Student: The target is a type III secretion system chaperone: MNIPSHPLIADYAARLGVSDGVRADGRLTVLVDDKYRVHLQGARNGWLAISARLCTLPPDGLARERFLSEIGRQAAGMLSRHASACVVDPDEDALWLQQMVRPDADTGDVEEAVGRFANALSFWTGTARRAA

The starting minibinder is: GPDFSIAEDFAEYFEITEEDKEEILRRFPDKFEIAKENFERRYGEELRAEGPELYEEELDRFLLLLIIHLYLLFIRYEKRRRERRR

Predicted starting complex, target first:
């Protein structure tokens, strides 16, 4: 059973010739720069979420607290370059990068957002590795 | 020059409350001082040359993006951990 994808995901996938990559749950995963797995998923109220996994969190306790504090410190020092934010997923004990796209966006806006997201992903992947 | 306009989209989507913003400002004042210093160092000359109104607008957006990060890293995370305790 296929869940209809967000219209922008369907359009984006068609423009890239990857419509077969849309999953049964409506999510699309694309490979950006031949290495980053970037997920596009419909969110509430017509918003679109762009996300990618950065790393597994350190074990709960002092190590995790230090890691998250360092991520926050890096955010204070670099925010001007990127429109995405680090998000903790407690269900997977993972750090993710996420960006939101408005419901009234068009496919060109999505293409630009994915490109900017990939730049942020390159930065945050290295930053998270160093913070661990 | 810098463009922080998308930070407003994040804040709208996550519905960050004024109470949450107040908690973040109270909890992390050192990070906001560092952010203001970094913003001035990196963008102050450029933005003031373009106009003092632009400086303040972009600074507010820069700090909003920091609020969003700290919310997602700490406040939302802590709320979701509490919800998982049963």
């Amino acid at each position: 059973m296929n869940i209809p994808s967000h219209p922008l995901i369907a359009d984006y996938a068609a423009r890239l010739g990857v419509s077969d990559g849309v999953r049964a749950d409506g999510r699309l995963t694309v490979l950006v720069d031949d290495k980053y797995r970037v997920h596009l998923q419909g969110a509430r109220n017509g918003w679109l979420a762009i996300s990618a996994r950065l790393c597994t969190l350190p074990p709960d306790g002092l190590a995790r607290e230090r890691f998250l504090s360092e991520i926050g410190r890096q955010a204070a020092g670099m925010l001007s370059r990127h429109a995405s934010a680090c998000v903790v997923d407690p269900d997977e004990d993972a750090l993710w990068l996420q960006q939101m796209v408005r419901p009234d966006a068009d496919t060109g806006d999505v293409e630009e957002a994915v490109g900017r997201f990939a730049n942020a992903l390159s930065f945050w992947t290295g930053t998270a590795r160093r913070a661990a | 020059g810098p463009d922080f306009s998308i930070a407003e989209d994040f804040a709208e989507y996550f519905e960050i409350t004024e109470e949450d913003k107040e908690e973040i400002l109270r909890r992390f004042p050192d990070k906001f001082e560092i952010a203001k210093e970094n913003f001035e160092r990196r963008y102050g000359e450029e933005l003031r040359a373009e106009g003092p109104e632009l400086y303040e607008e972009e600074l507010d957006r820069f700090l909003l993006l920091l609020i969003i990060h700290l919310y997602l890293l700490f406040i939302r995370y802590e709320k979701r951990r509490r919800e998982r305790r049963r």

Nothing here is measured; all structures and effects on binding are a model's predictions.

What does R to E at position 42 of the binder do?

Tutor: R42, in helix 3, only grazes target G77. Predicted binding is about the same, so the start remains the working design. E42 forms a salt bridge with target R81, perhaps too exposed to water to add much.

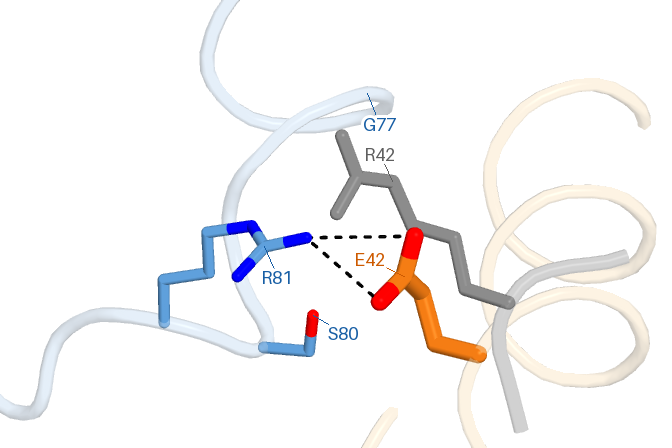
R to E at position 42, with the old side chain gray, the new one orange, and target G77, S80 and R81 blue. Only one of the repeated predictions is pictured each time, with dashes for its possible hydrogen bonds; the text follows the consensus of the predictions, so the two can differ.

Student: What about F to D at position 14 with L to W at position 73?

Tutor: F14, in helix 1, brushes target R44, Q98 and M100; L73, in helix 4, rests against target I71 and C86. This variant is predicted to bind far more weakly and cannot be placed reliably. The new charge or tryptophan's bulk could be responsible.

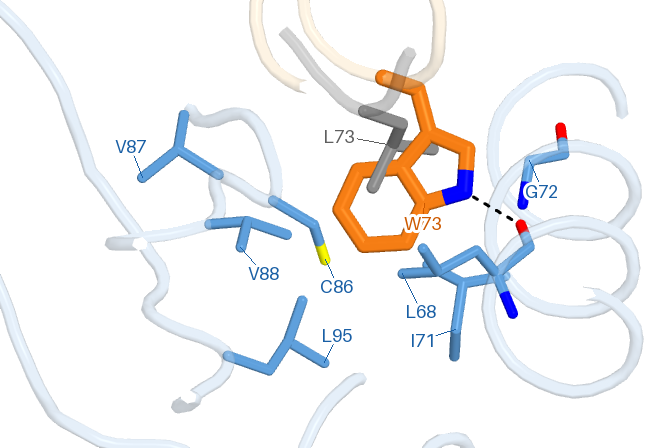
L to W at position 73, near target L68, I71 and C86.

Student: And Y to S at position 43?

Tutor: Y43, in helix 3, lies against target S80 and hydrogen-bonds to it. With serine, the design is predicted to bind much more weakly, and its placement is uncertain. Serine keeps a hydroxyl but probably lacks the ring's reach and packing surface.

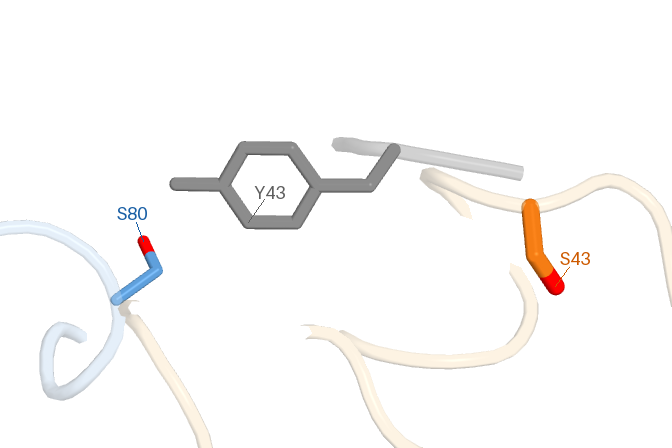
Y to S at position 43, laid onto the earlier pose beside target S80.

Student: How does R to V at position 81 fare?

Tutor: Binder R81, in helix 4, makes a salt bridge with target D60. Predicted binding hardly changes. Valine just skims target P90, while binder F14 and I34 gain contacts with target M100 and R73, respectively. The bridge seems dispensable, or those gains offset it.

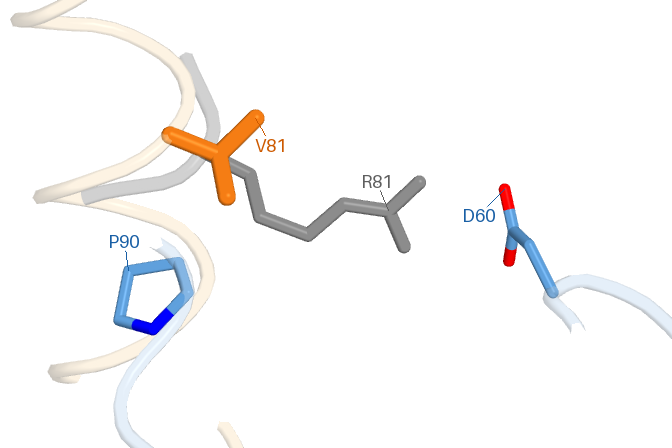
R to V at position 81, with target D60 and P90.

Student: What happens with L to Y at position 72?

Tutor: L72, in helix 4, sits against V87 on a target strand. The variant is predicted to bind more weakly. Tyrosine touches the same valine, so the contacts leave the loss unexplained.

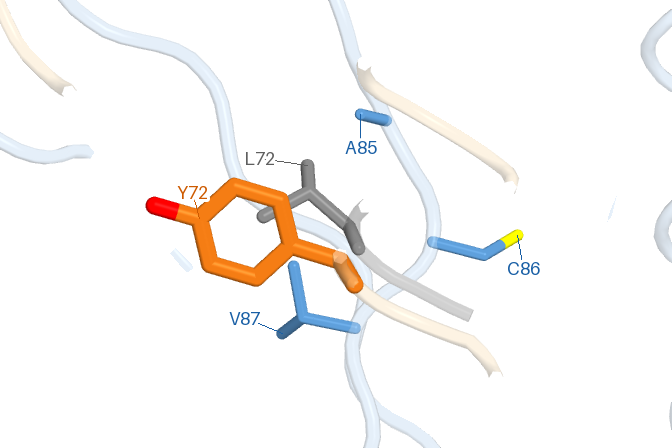
L to Y at position 72, beside target A85, C86 and V87.

Student: And L to Q at position 73?

Tutor: This replaces the leucine touching target I71 and C86, and the design is predicted to bind far more weakly. No dependable pose emerges. A polar amide probably suits this hydrophobic patch poorly, since burying it costs hydrogen bonds to water.

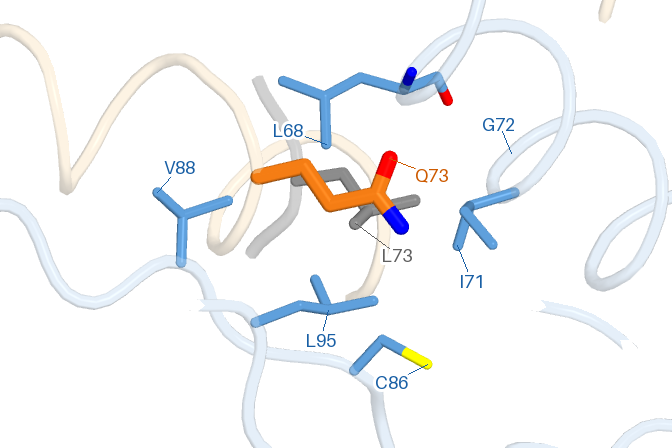
L to Q at position 73, near target I71, C86 and L95.

Student: What of I to Y at position 6 with L to V at position 73?

Tutor: I6, in helix 1, contacts target A83, and L73 contacts target I71 and C86. The combination is predicted to bind more weakly. Y6 touches target H82 and A83 and hydrogen-bonds to the H82 backbone. V73 meets target L68, C86 and V88 but misses I71. Valine may be too short, though neither substitution is tested alone.

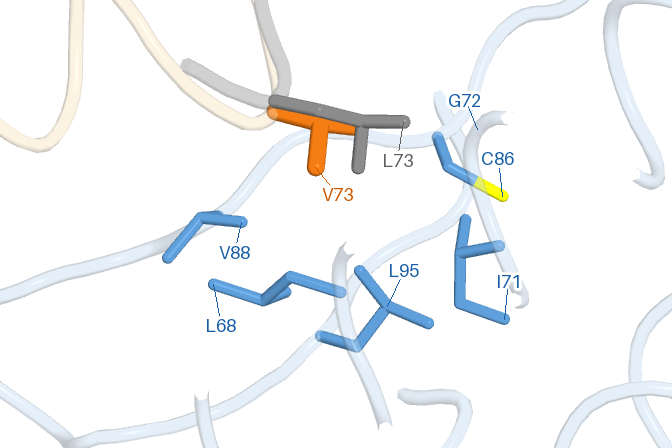
L to V at position 73, among target L68, I71, C86 and V88.

Student: How about R to M at position 84?

Tutor: R84, late in helix 4, hydrogen-bonds to the backbone of target P90 and pairs with target D91. Binding is predicted to stay level. Methionine lies against both residues, so packing may compensate for the lost polar bonds.

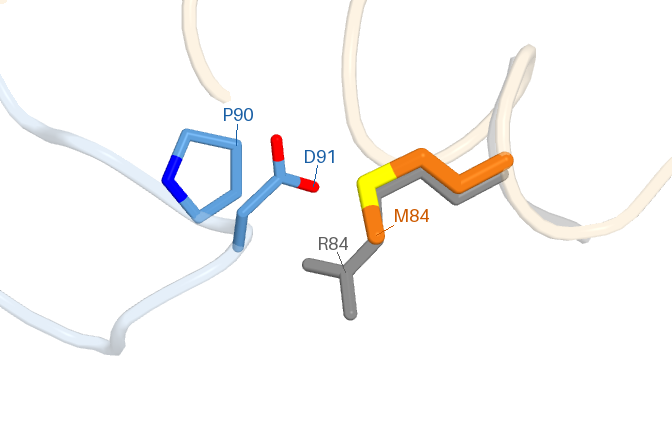
R to M at position 84, beside target P90 and D91.

Student: And F to Y at position 14 with R to W at position 80?

Tutor: F14 lightly touches target R44, Q98 and M100, while R80, in helix 4, leans on target P90. This variant is predicted to bind more tightly and becomes the working design. Y14 hydrogen-bonds to target Q98, and W80 stays against the proline. Binder H69 and Y77 also gain packing with target W124 and R64, respectively. The added hydroxyl, an aromatic face against proline, or both could explain the gain.

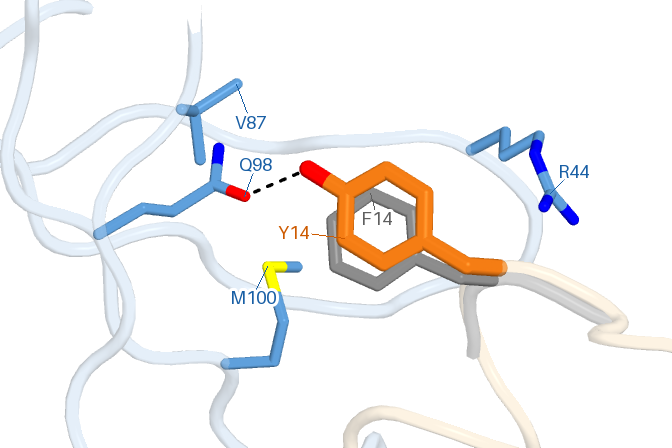
F to Y at position 14, near target R44, Q98 and M100.

Student: What about Y to E at position 13 with H to V at position 69?

Tutor: Y13, in helix 1, nestles among target A43, R44, W47 and M100, with a backbone hydrogen bond to R44. H69, in helix 4, touches target A75, L79, A85 and W124. With both replaced, the binder is predicted to bind far more weakly and has no reliable placement. Losing either well-packed ring might account for that.

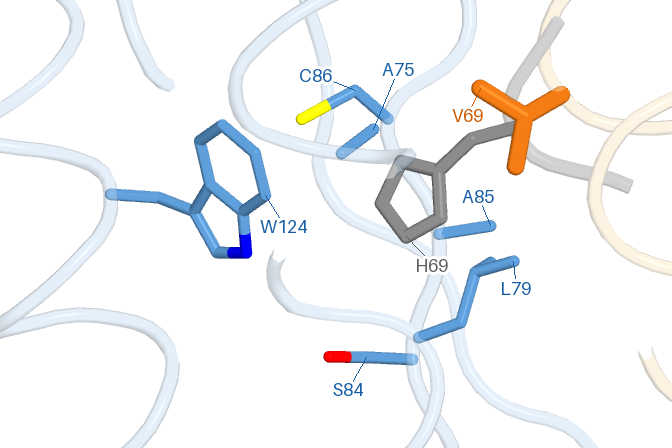
H to V at position 69, among target A75, A85 and W124.

Student: And H to I at position 69 alone?

Tutor: Histidine starts with those same neighbors, and the variant is predicted to bind more weakly. Isoleucine keeps only target A75. Helix 3 also loses contacts with target A76 and G77, and binder E12 its bridge to target R102. A branched side chain apparently cannot fill in for the flat ring.

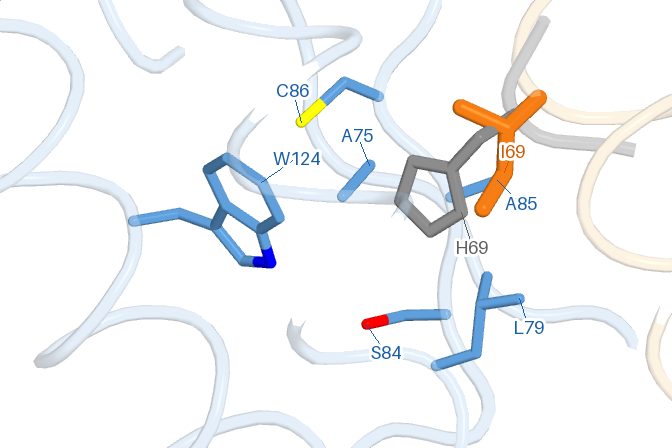
H to I at position 69, near target A75, L79 and W124.

Student: What does F to R at position 62 do?

Tutor: F62, in helix 4, rests on L79 in a target loop. With arginine, the design is predicted to bind more tightly, so the substitution carries forward. R62 hydrogen-bonds to that leucine's backbone and lies against target R81 despite their like charges. Binder F39 now packs against the leucine. The backbone bond and repacking probably outweigh the repulsion.

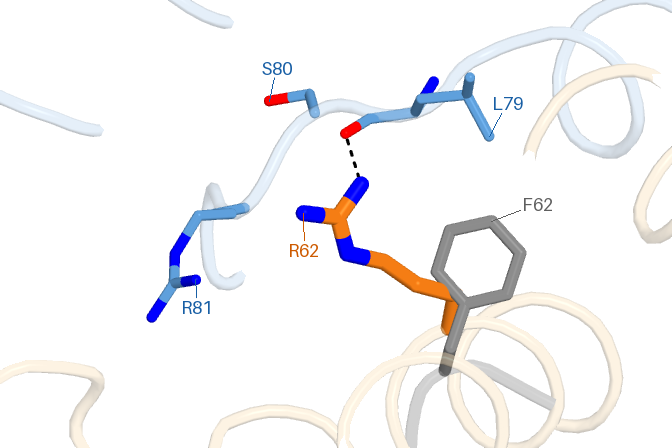
F to R at position 62, beside target L79, S80 and R81.

Student: How about R to Q at position 42 with H to L at position 69?

Tutor: In the working design, R42 grazes target L79; H69 contacts target A75, A85, C86 and W124 and hydrogen-bonds to the C86 backbone. The variant is predicted to bind much more weakly. Q42 brushes target R81, L69 retains only target A85, and binder R62 loses its backbone bond. Leucine cannot reproduce histidine's hydrogen bond, making it the likelier cause, though it is not isolated.

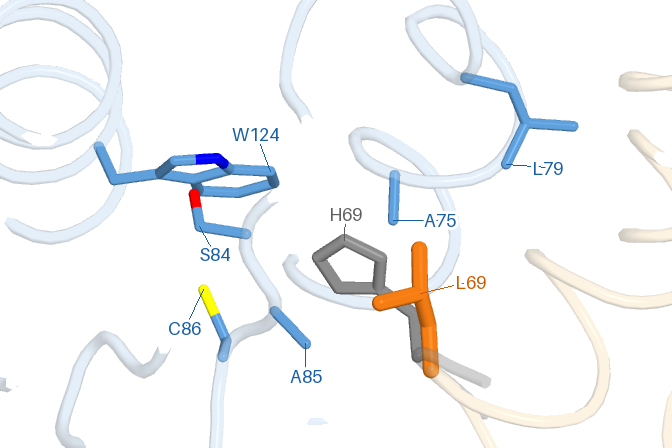
H to L at position 69, near target A85, C86 and W124.

Student: And H to I at position 69 in this working design?

Tutor: Here that removes both the ring's packing and its bond to target C86. The binder is predicted to bind far more weakly. It adopts a different pose in which I69 has no lasting target contact, suggesting that histidine helps position helix 4.

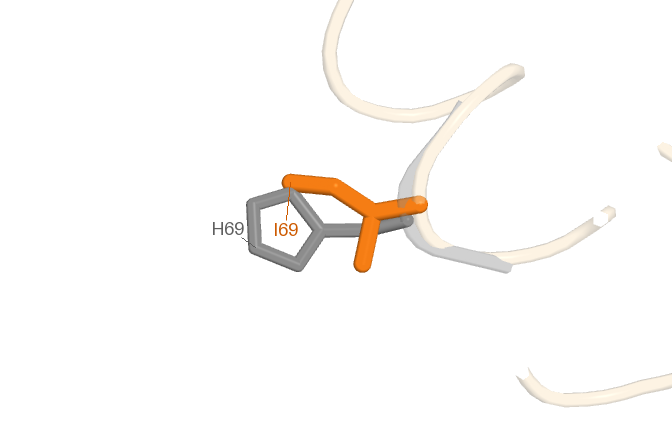
H to I at position 69, with the old binder laid onto the variant's pose.

Student: What about N to E at position 38?

Tutor: N38, in helix 3, touches target G77 and L79. Predicted binding is essentially unchanged, so asparagine stays. E38 keeps only the leucine contact. Binder K31 gains a hydrogen bond to target S69, while binder R62 leaves target R81; such small shifts may cancel.

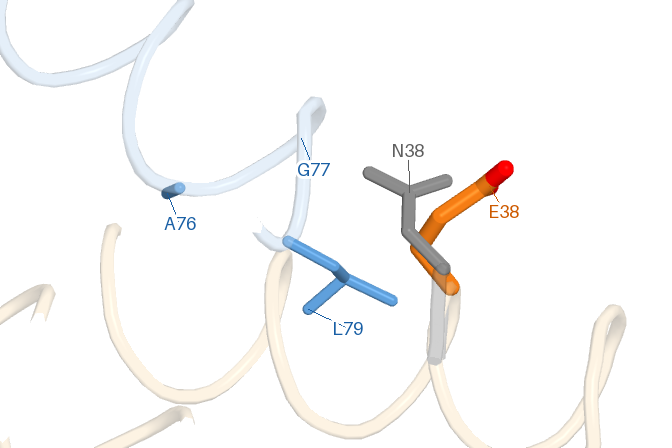
N to E at position 38, beside target A76, G77 and L79.

Student: And F to L at position 10?

Tutor: F10, in helix 1, lies against target S84, A85, Q99 and M100. The leucine variant is predicted to bind more tightly and takes over as the working design. L10 contacts target W47 and M100. Binder I6 reaches target R102 and binder R42 bonds to the target G77 backbone, although binder E12 loses its salt bridge. The smaller hydrophobic side chain may let the helices settle more favorably.

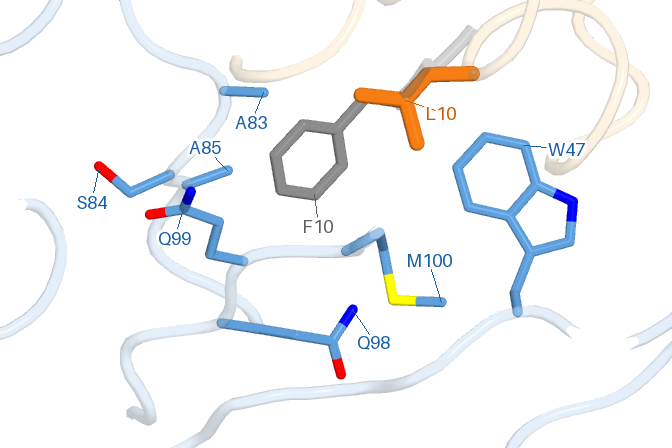
F to L at position 10, among target W47, A85 and M100.

Student: What of R to N at position 76 with Y to D at position 77?

Tutor: Both are in helix 4. R76 skims target V87, while Y77 hydrogen-bonds to target R64 and packs against it and target L68 and V88. The pair gives a design predicted to bind more weakly, and is dropped. N76 makes no persistent contact, and D77 touches only target V88 and P90. Aspartate may be too short to reach target R64, but either substitution could contribute.

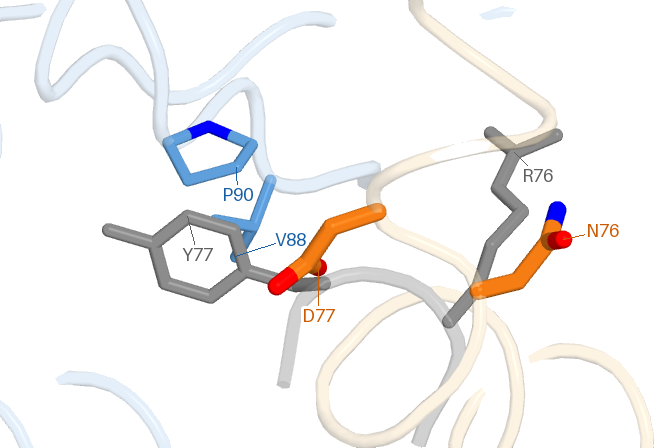
Y to D at position 77 and R to N at position 76, near target V88 and P90, with the old binder laid onto the variant's pose.

Student: Which design comes out best overall?

Tutor: The one combining F to L at position 10, F to Y at position 14, F to R at position 62 and R to W at position 80. It is predicted to bind far more tightly than the start, with a confidently modelled interface.

Its sequence is: GPDFSIAEDLAEYYEITEEDKEEILRRFPDKFEIAKENFERRYGEELRAEGPELYEEELDRRLLLLIIHLYLLFIRYEKWRRERRR

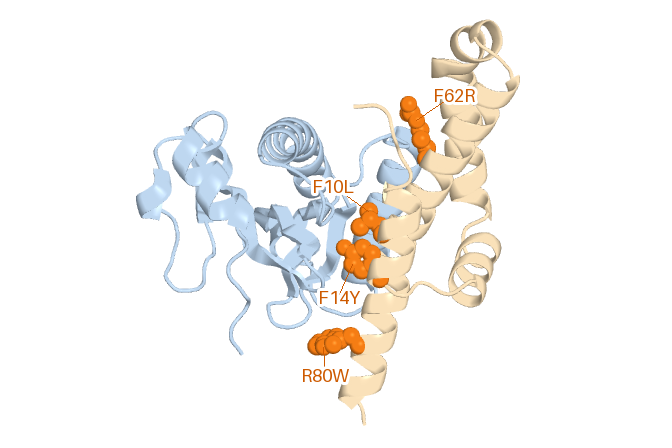
The whole final complex, with the target pale blue, the binder pale orange, and side chains that differ from the start as orange spheres.

Student: So what does this target want from a binder?

Tutor: The predictions favor close hydrophobic packing secured by hydrogen bonds, several to the target's backbone. On binder helix 4, that means histidine at 69 against target C86 and W124, leucines at 72 and 73, arginine at 62 reaching target L79, and probably tyrosine at 77. On helix 1, they favor leucine at 10 and probably tyrosine at 13, both against target W47 and M100. Tyrosine at 14 and tryptophan at 80 are supported as a pair.

Binder positions 38, 42, 81 and 84 tolerate the single substitutions tried, so adding or removing a salt bridge there seems to matter little. The predictions argue against aliphatic replacements at 69, a polar side chain at 73, tyrosine at 72, and shrinking the tyrosine at 43 to serine.